Researcher: The target is the NIF system FeS cluster assembly NifU C-terminal domain-containing protein from Actinomycetes: MSELVDSATVDAALLQFTEMMATDGYVLSWSLSGEAAVVVRIDATADACADCLVPKPVIEAIMASALESTPYSLDHVVLPAGGH

The starting nanobody, numbered sequentially along its chain, is: QVQLVESGGGLVQAGGSLRLSCAASGFTFGKAYVHWYRQAPGKEREWVAAIYARYGFTHYADSVKGRFTISRDNAKNTVYLQMNSLKPEDTAVYYCNVEEYYSLDEADSYWGQGTQVTVSS

Predicted starting complex, target first:
């Protein structure tokens, strides 16, 4: 089933970032937007450090680099909507 | 007033190592995305490596992967570039650049004076 998502591979590639962002109150998740394009979503918890959120250009550069070792590539990053 | 001071450059034989430092004063690293660039005579400035200071996330240009390591010491407001297995092609003035973000997509940009690295064959 070559169309099945290898979620373990993506999870492993993003693990360090997921853990580090969680210490500042941010939850990282991801989904596919196409065959091998990954959308990374970052959500704020009630305890999130607003000043700690990684700037979008930085997140995108880091996520794209992290996925280079996988068959997947970064589509884009969705930041928390909490800043209305 | 913000200042960046690079140090650690010098003359080294091919295959050798150097460690560059970029020390910041006038601010504490917050949302700093710190880069090393280099510029050889007659060439455009070339990006080398970056680190996001808060989390320590790194990435590198293909030409230096496996040979250079960027790191930081937030307590000393300093970023390092460990350069191993140096080649004559690495000869350049190395510049530290700090992008200190004040919003999700806007930053103030600061540059150091540069430090010369010369790798002889």

Modeller: Every structure and effect here comes from a computed prediction of the interface, not from a measurement.

Researcher: What does Y55A do in the binder's CDR2?

Modeller: It is predicted to leave binding about the same. Binder Tyr55 rests against target Met20, Asp24 and Val54 and hydrogen bonds to Asp24, whereas alanine makes no lasting contact. Binder Arg54 also moves its salt bridge from target Asp24 to Asp51. Despite its contacts, the tyrosine appears dispensable here.

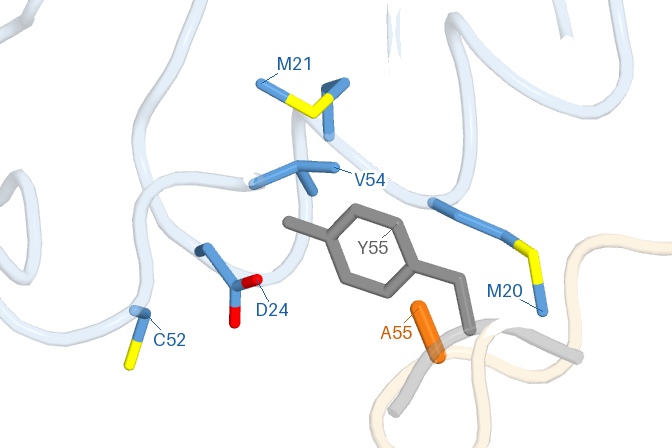
Y55A is shown with the old side chain gray, the new one orange, and target residues including Met20, Asp24 and Val54 blue. Each close-up shows one of several predicted models, with close polar atoms joined by dashes; the text counts only contacts that most of the models share.

Researcher: What about H59Y in CDR2 with Y101V in CDR3?

Modeller: Together they are predicted to diminish binding greatly. In the starting design, binder His59 touches target Ser65, and binder Tyr101 covers target Pro55 and Val58. The variant cannot be placed reliably on the target, so its contacts are unknown, and neither mutation can be blamed alone.

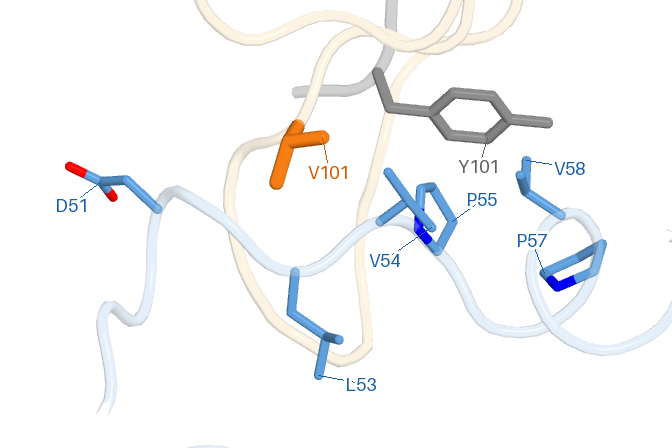
Y101V is shown near target Pro55, Pro57 and Val58.

Researcher: And R54G with F57S, both in CDR2?

Modeller: This pair is predicted to diminish binding sharply, with no dependable bound structure. Glycine cannot replace binder Arg54's salt bridge to target Asp24 or its contact with Cys52. Small, polar serine is a poor substitute for binder Phe57 against the target's hydrophobic Phe17, Met20 and Ile62. Either loss could matter.

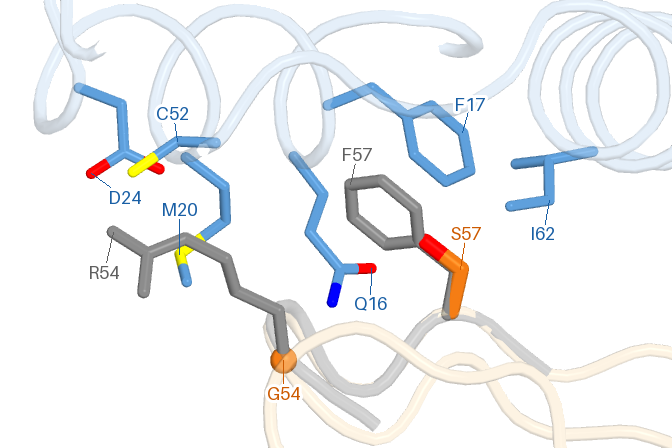
R54G and F57S are overlaid on the earlier design's pose, near target Phe17, Met20, Asp24 and Ile62.

Researcher: How does Y101F fare by itself?

Modeller: Predicted binding is essentially unchanged. Phenylalanine keeps the contacts with target Pro55 and Val58 and adds Pro57. This suggests that the ring is enough for that nonpolar surface, and that the hydroxyl contributes little.

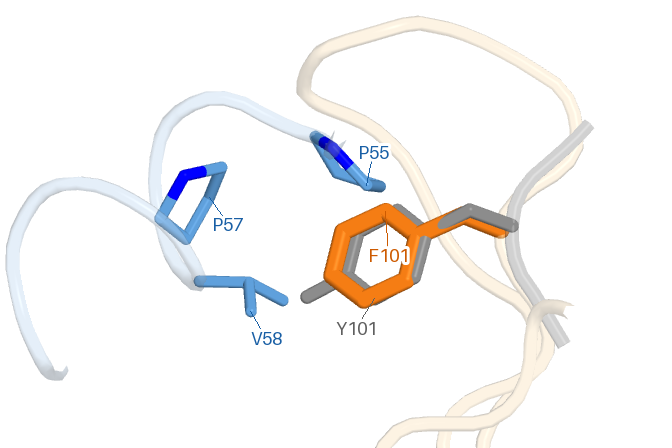
Y101F is shown beside target Pro55, Pro57 and Val58.

Researcher: What happens with L104T in CDR3?

Modeller: Binding is predicted to hold steady, so the starting design remains the best design so far. Threonine gives up leucine's contact with target Leu53 but retains the hydrogen bond to target Lys56. That bond joins the two backbones, which may be why a smaller side chain is tolerated.

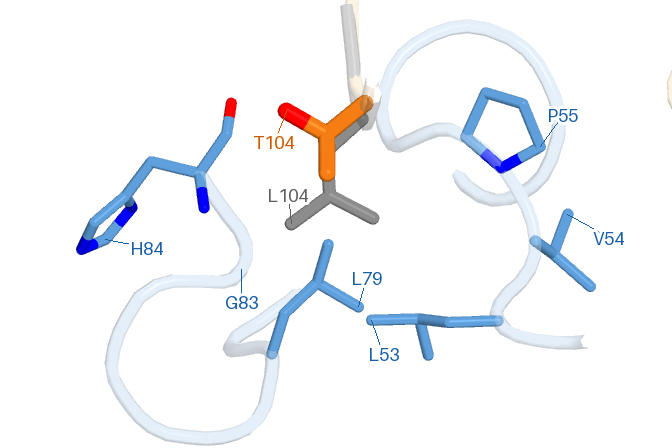
L104T is shown near target Leu53, Pro55 and Leu79.

Researcher: What does K31I do in CDR1?

Modeller: It is predicted to diminish binding. Binder Lys31 lies against target Asp51 and hydrogen bonds to its backbone. The variant's placement is uncertain, but isoleucine's side chain has neither a charge nor a hydrogen bond donor, so it probably suits this acidic spot less well.

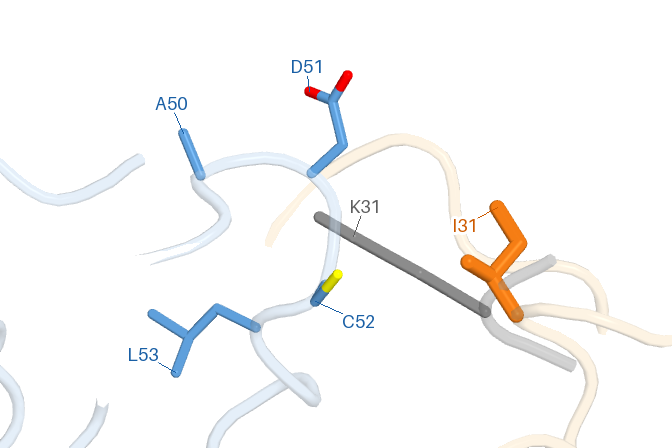
K31I is shown beside target Ala50, Asp51 and Cys52.

Researcher: And R54Y combined with Y101M?

Modeller: The combination is predicted to diminish binding severely, and no clear binding geometry emerges. It removes the charge that binder Arg54 pairs with target Asp24, along with the ring that binder Tyr101 sets against target Pro55 and Val58. The two effects cannot be separated.

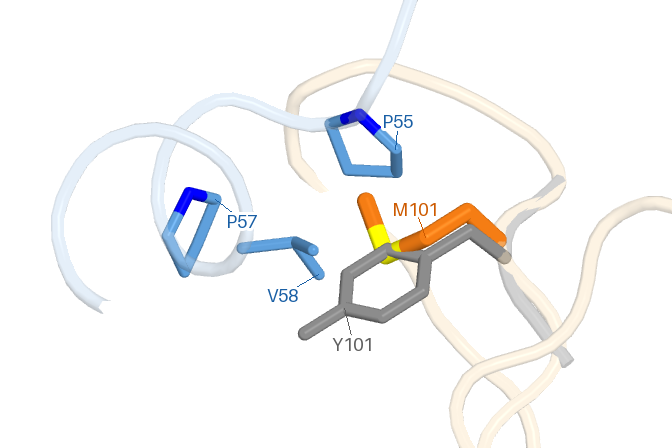
Y101M is overlaid on the earlier design's pose, near target Pro55, Pro57 and Val58.

Researcher: What about F57W?

Modeller: F57W is predicted to boost binding, and this variant becomes the best design so far. Tryptophan keeps phenylalanine's contacts with target Phe17, Met20 and Ile62 and also reaches Val54 and Ile59. Binder Tyr33 gains a contact with target Ile62 too. The larger ring probably fills this hydrophobic patch between the target's helices more completely.

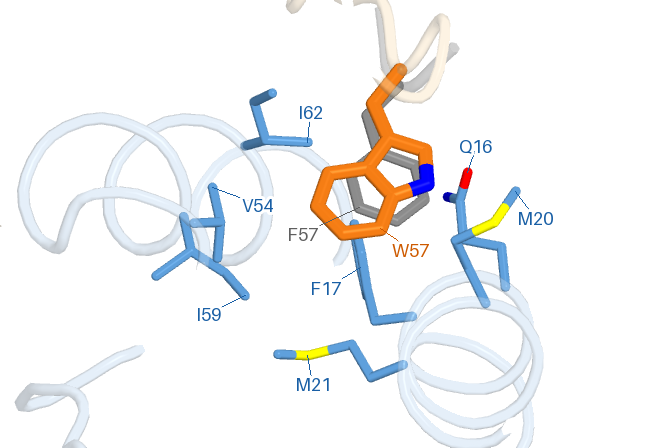
F57W is shown among target Phe17, Met20, Val54, Ile59 and Ile62.

Researcher: With F57W carried forward, what does L104Y do?

Modeller: It is predicted to diminish binding. Tyrosine retains the backbone bond to target Lys56 and the contact with Leu79, but loses Leu53. Elsewhere, binder Tyr33 parts from target Ile62, and binder Trp57 from target Ile59. Since threonine loses target Leu53 at no apparent cost, the likelier cause is a bulky ring shifting the wider interface.

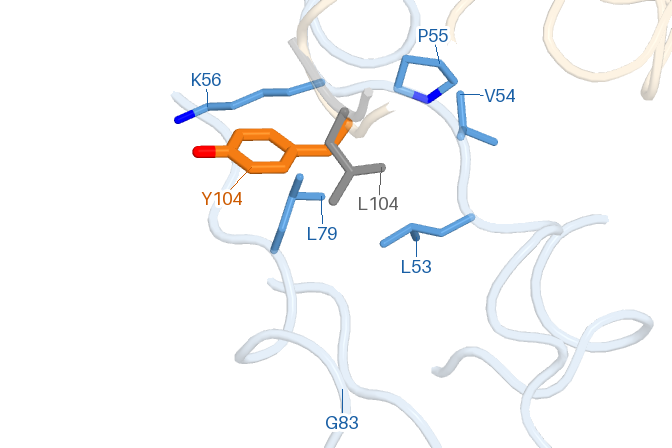
L104Y is shown near target Leu53, Lys56 and Leu79.

Researcher: How about Y52Q in CDR2?

Modeller: This single mutation is predicted to diminish binding greatly. Binder Tyr52 sits against target Val54, Pro55 and Val58, and the variant has no trustworthy placement. Flexible, polar glutamine presumably cannot cover these nonpolar residues as a broad aromatic ring does.

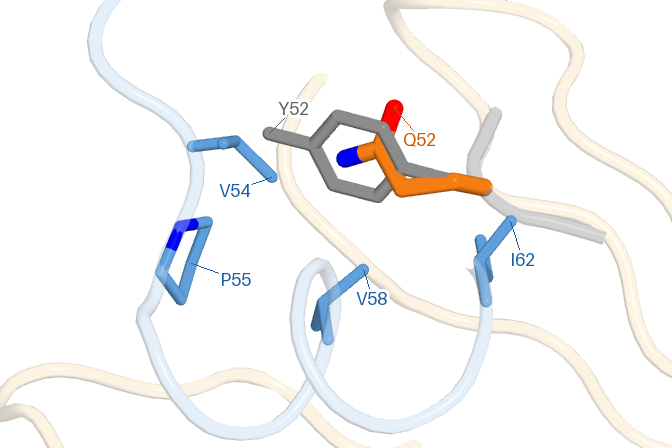
Y52Q is overlaid on the earlier design's pose, near target Val54, Pro55 and Val58.

Researcher: What comes of Y55H with Y101E?

Modeller: They are predicted to diminish binding steeply, leaving the new contacts unresolved. In the best design so far, binder Tyr55 touches target Met20 and hydrogen bonds to Asp24 and the Cys52 backbone, while binder Tyr101 covers target Pro55, Pro57 and Val58. Burying a charged glutamate there could be costly, though the histidine may also contribute.

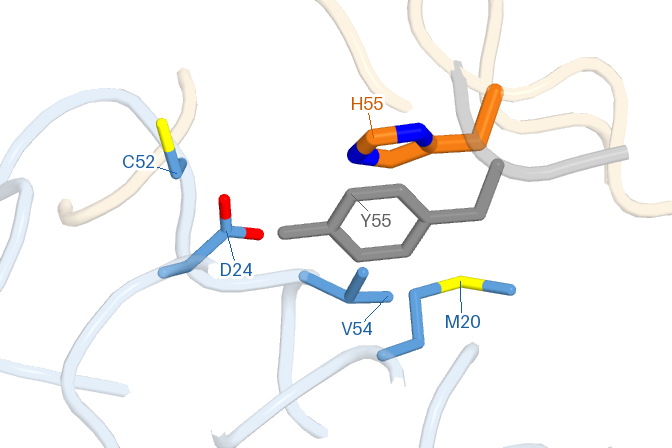
Y55H is shown near target Met20, Asp24 and Cys52.

Researcher: And Y33I in CDR1?

Modeller: It is predicted to diminish binding by a wide margin. Binder Tyr33 spans Val58, Ala61 and Ile62 along a target helix. Isoleucine is hydrophobic too, but shorter and branched, so reach and shape may be what count. The variant yields no reliable complex to confirm this.

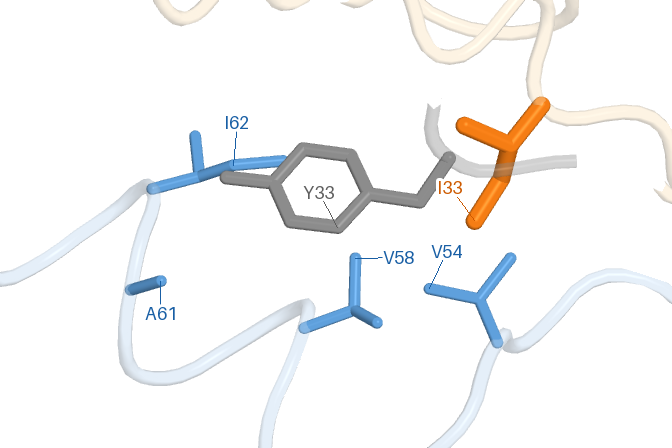
Y33I is shown beside target Val58, Ala61 and Ile62.

Researcher: What does Y55W do?

Modeller: Tryptophan here is predicted to diminish binding greatly. It keeps target Met20 and adds Met21, Val54 and Ile62, but drops the hydrogen bonds to Asp24 and Cys52. Binder Trp57 loses target Phe17 and Met20 while gaining Ala61, and binder Tyr33 loses target Ile62. Because alanine is tolerated in the starting design, crowding of the neighbouring tryptophan seems a better explanation than the missing bonds.

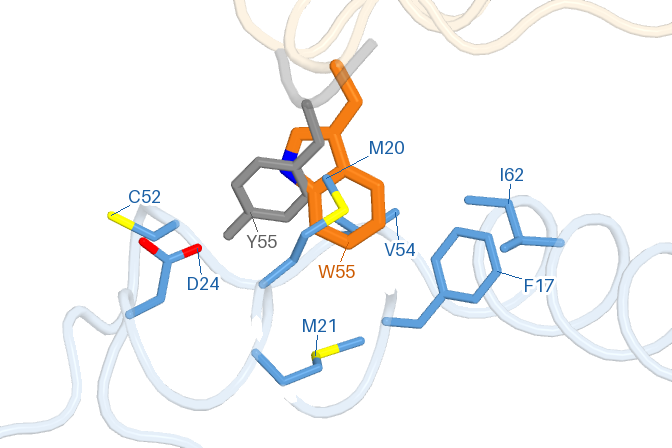
Y55W is shown among target Met20, Met21, Val54 and Ile62.

Researcher: What about Y33I together with R54I?

Modeller: The pair is predicted to diminish binding heavily, with no settled position on the target. It removes binder Tyr33's ring from target Val58, Ala61 and Ile62, and binder Arg54's salt bridge, here with target Asp51. Y33I alone already causes a large drop, so this says little about the arginine.

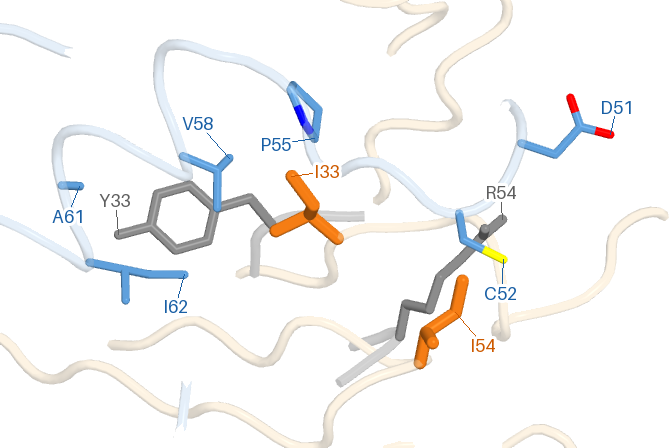
Y33I and R54I are shown near target Asp51, Val58, Ala61 and Ile62.

Researcher: How do A32L in CDR1 and D105Y in CDR3 fare?

Modeller: Together they are predicted to boost binding, and both join F57W in the best design so far. Binder Asp105 only grazes target Pro57, whereas Tyr105 lies against target Lys56, whose long aliphatic stem can suit a ring. Binder Lys31 also gains a salt bridge with target Asp51. Binder position 32 makes no lasting target contact before or after, but leucine could act indirectly, so neither mutation gets sole credit.

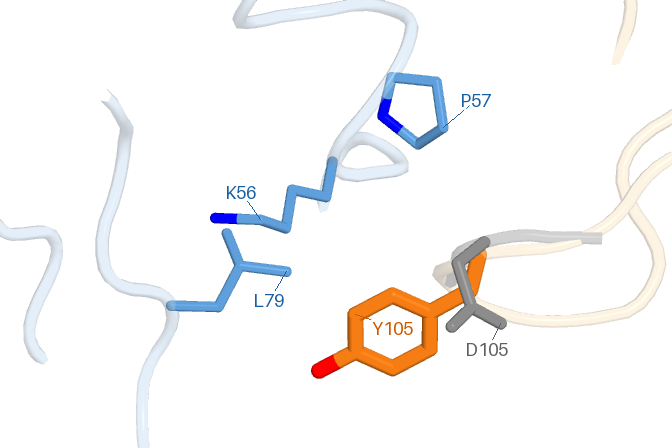
D105Y is shown near target Lys56, Pro57 and Leu79.

Researcher: What happens with the reversions W57F and Y105D?

Modeller: Reverting both is predicted to diminish binding. Binder Phe57 keeps target Phe17, Met20 and Ile62 but lacks tryptophan's contacts with Met21 and Val54. Binder Asp105 leaves target Lys56 and merely brushes Pro57, and binder Tyr33 loses target Ile62. This supports keeping the larger aromatics without showing how much each contributes.

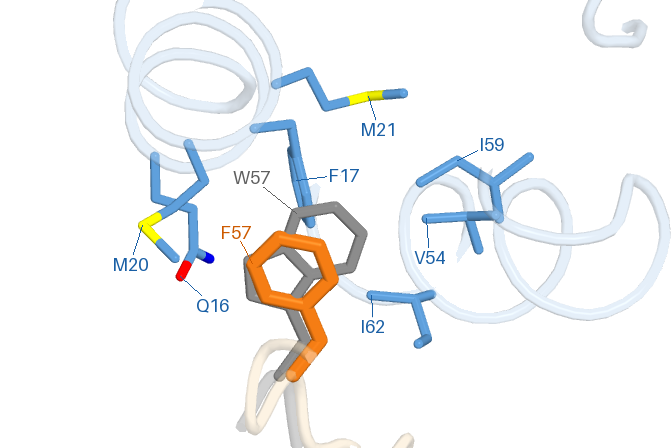
W57F is shown among target Phe17, Met20, Met21, Val54 and Ile62.

Researcher: And Y33I with A32L, F57W and D105Y in place?

Modeller: Here too it is predicted to diminish binding greatly. Binder Tyr33 contacts target Val58 and Ile62, while isoleucine scarcely reaches Val58, supporting the idea that it is too short. Binder Tyr55 also loses its hydrogen bond to the target's Cys52 backbone. Binder Asp62 no longer sits near the like charge of target Glu68, but any relief is apparently insufficient.

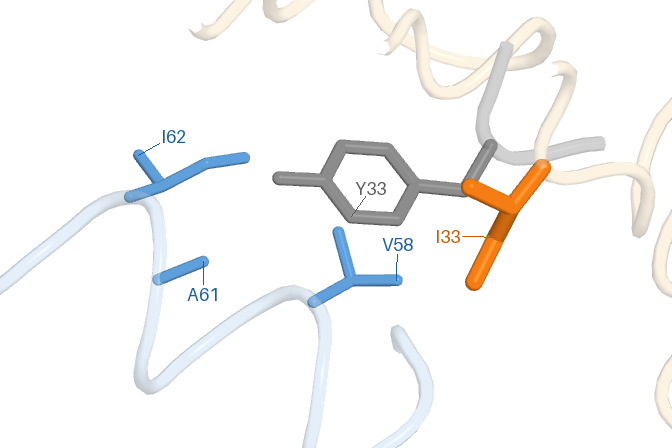
Y33I is shown near target Val58, Ala61 and Ile62.

Researcher: Which design is best overall?

Modeller: The one carrying A32L, F57W and D105Y. Together they are predicted to boost binding greatly over the start, although confidence in the modelled interface is only moderate. Its sequence is: QVQLVESGGGLVQAGGSLRLSCAASGFTFGKLYVHWYRQAPGKEREWVAAIYARYGWTHYADSVKGRFTISRDNAKNTVYLQMNSLKPEDTAVYYCNVEEYYSLYEADSYWGQGTQVTVSS

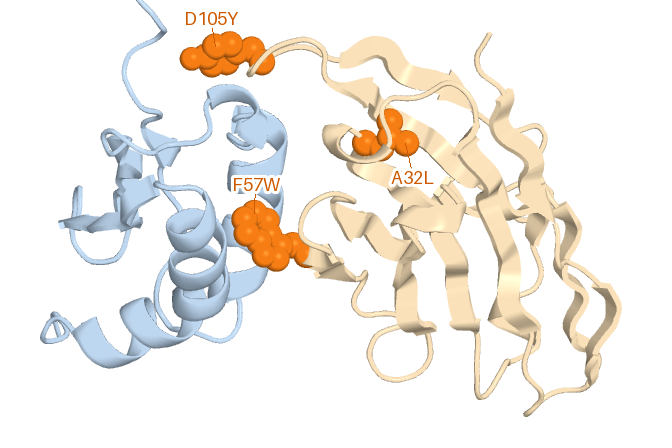
The final complex is shown with the target pale blue, the binder pale orange, and the A32L, F57W and D105Y side chains as orange spheres.

Researcher: What does this target want from a binder?

Modeller: The predictions favor aromatic side chains fitted to its nonpolar surface. Binder Trp57 covers the patch around target Phe17, Met20 and Ile62, while binder Tyr33 and Tyr52 meet target Val58 and its neighbours. Either tyrosine or phenylalanine serves at binder position 101, over target Pro55 and Pro57.

Around that core, they favor binder Lys31 by target Asp51, and binder Tyr105 by target Lys56, a benefit seen only alongside A32L. Binder Arg54 pairs with the target's aspartates and seems worth keeping, though it is never changed alone. Binder position 104 bonds through its backbone and accepts leucine or threonine.

On the binder, the predictions argue against isoleucine at 31 or 33, glutamine at 52, tryptophan at 55 and tyrosine at 104. Extra bulk appears useful where it adds contact without displacing the residues that already fit.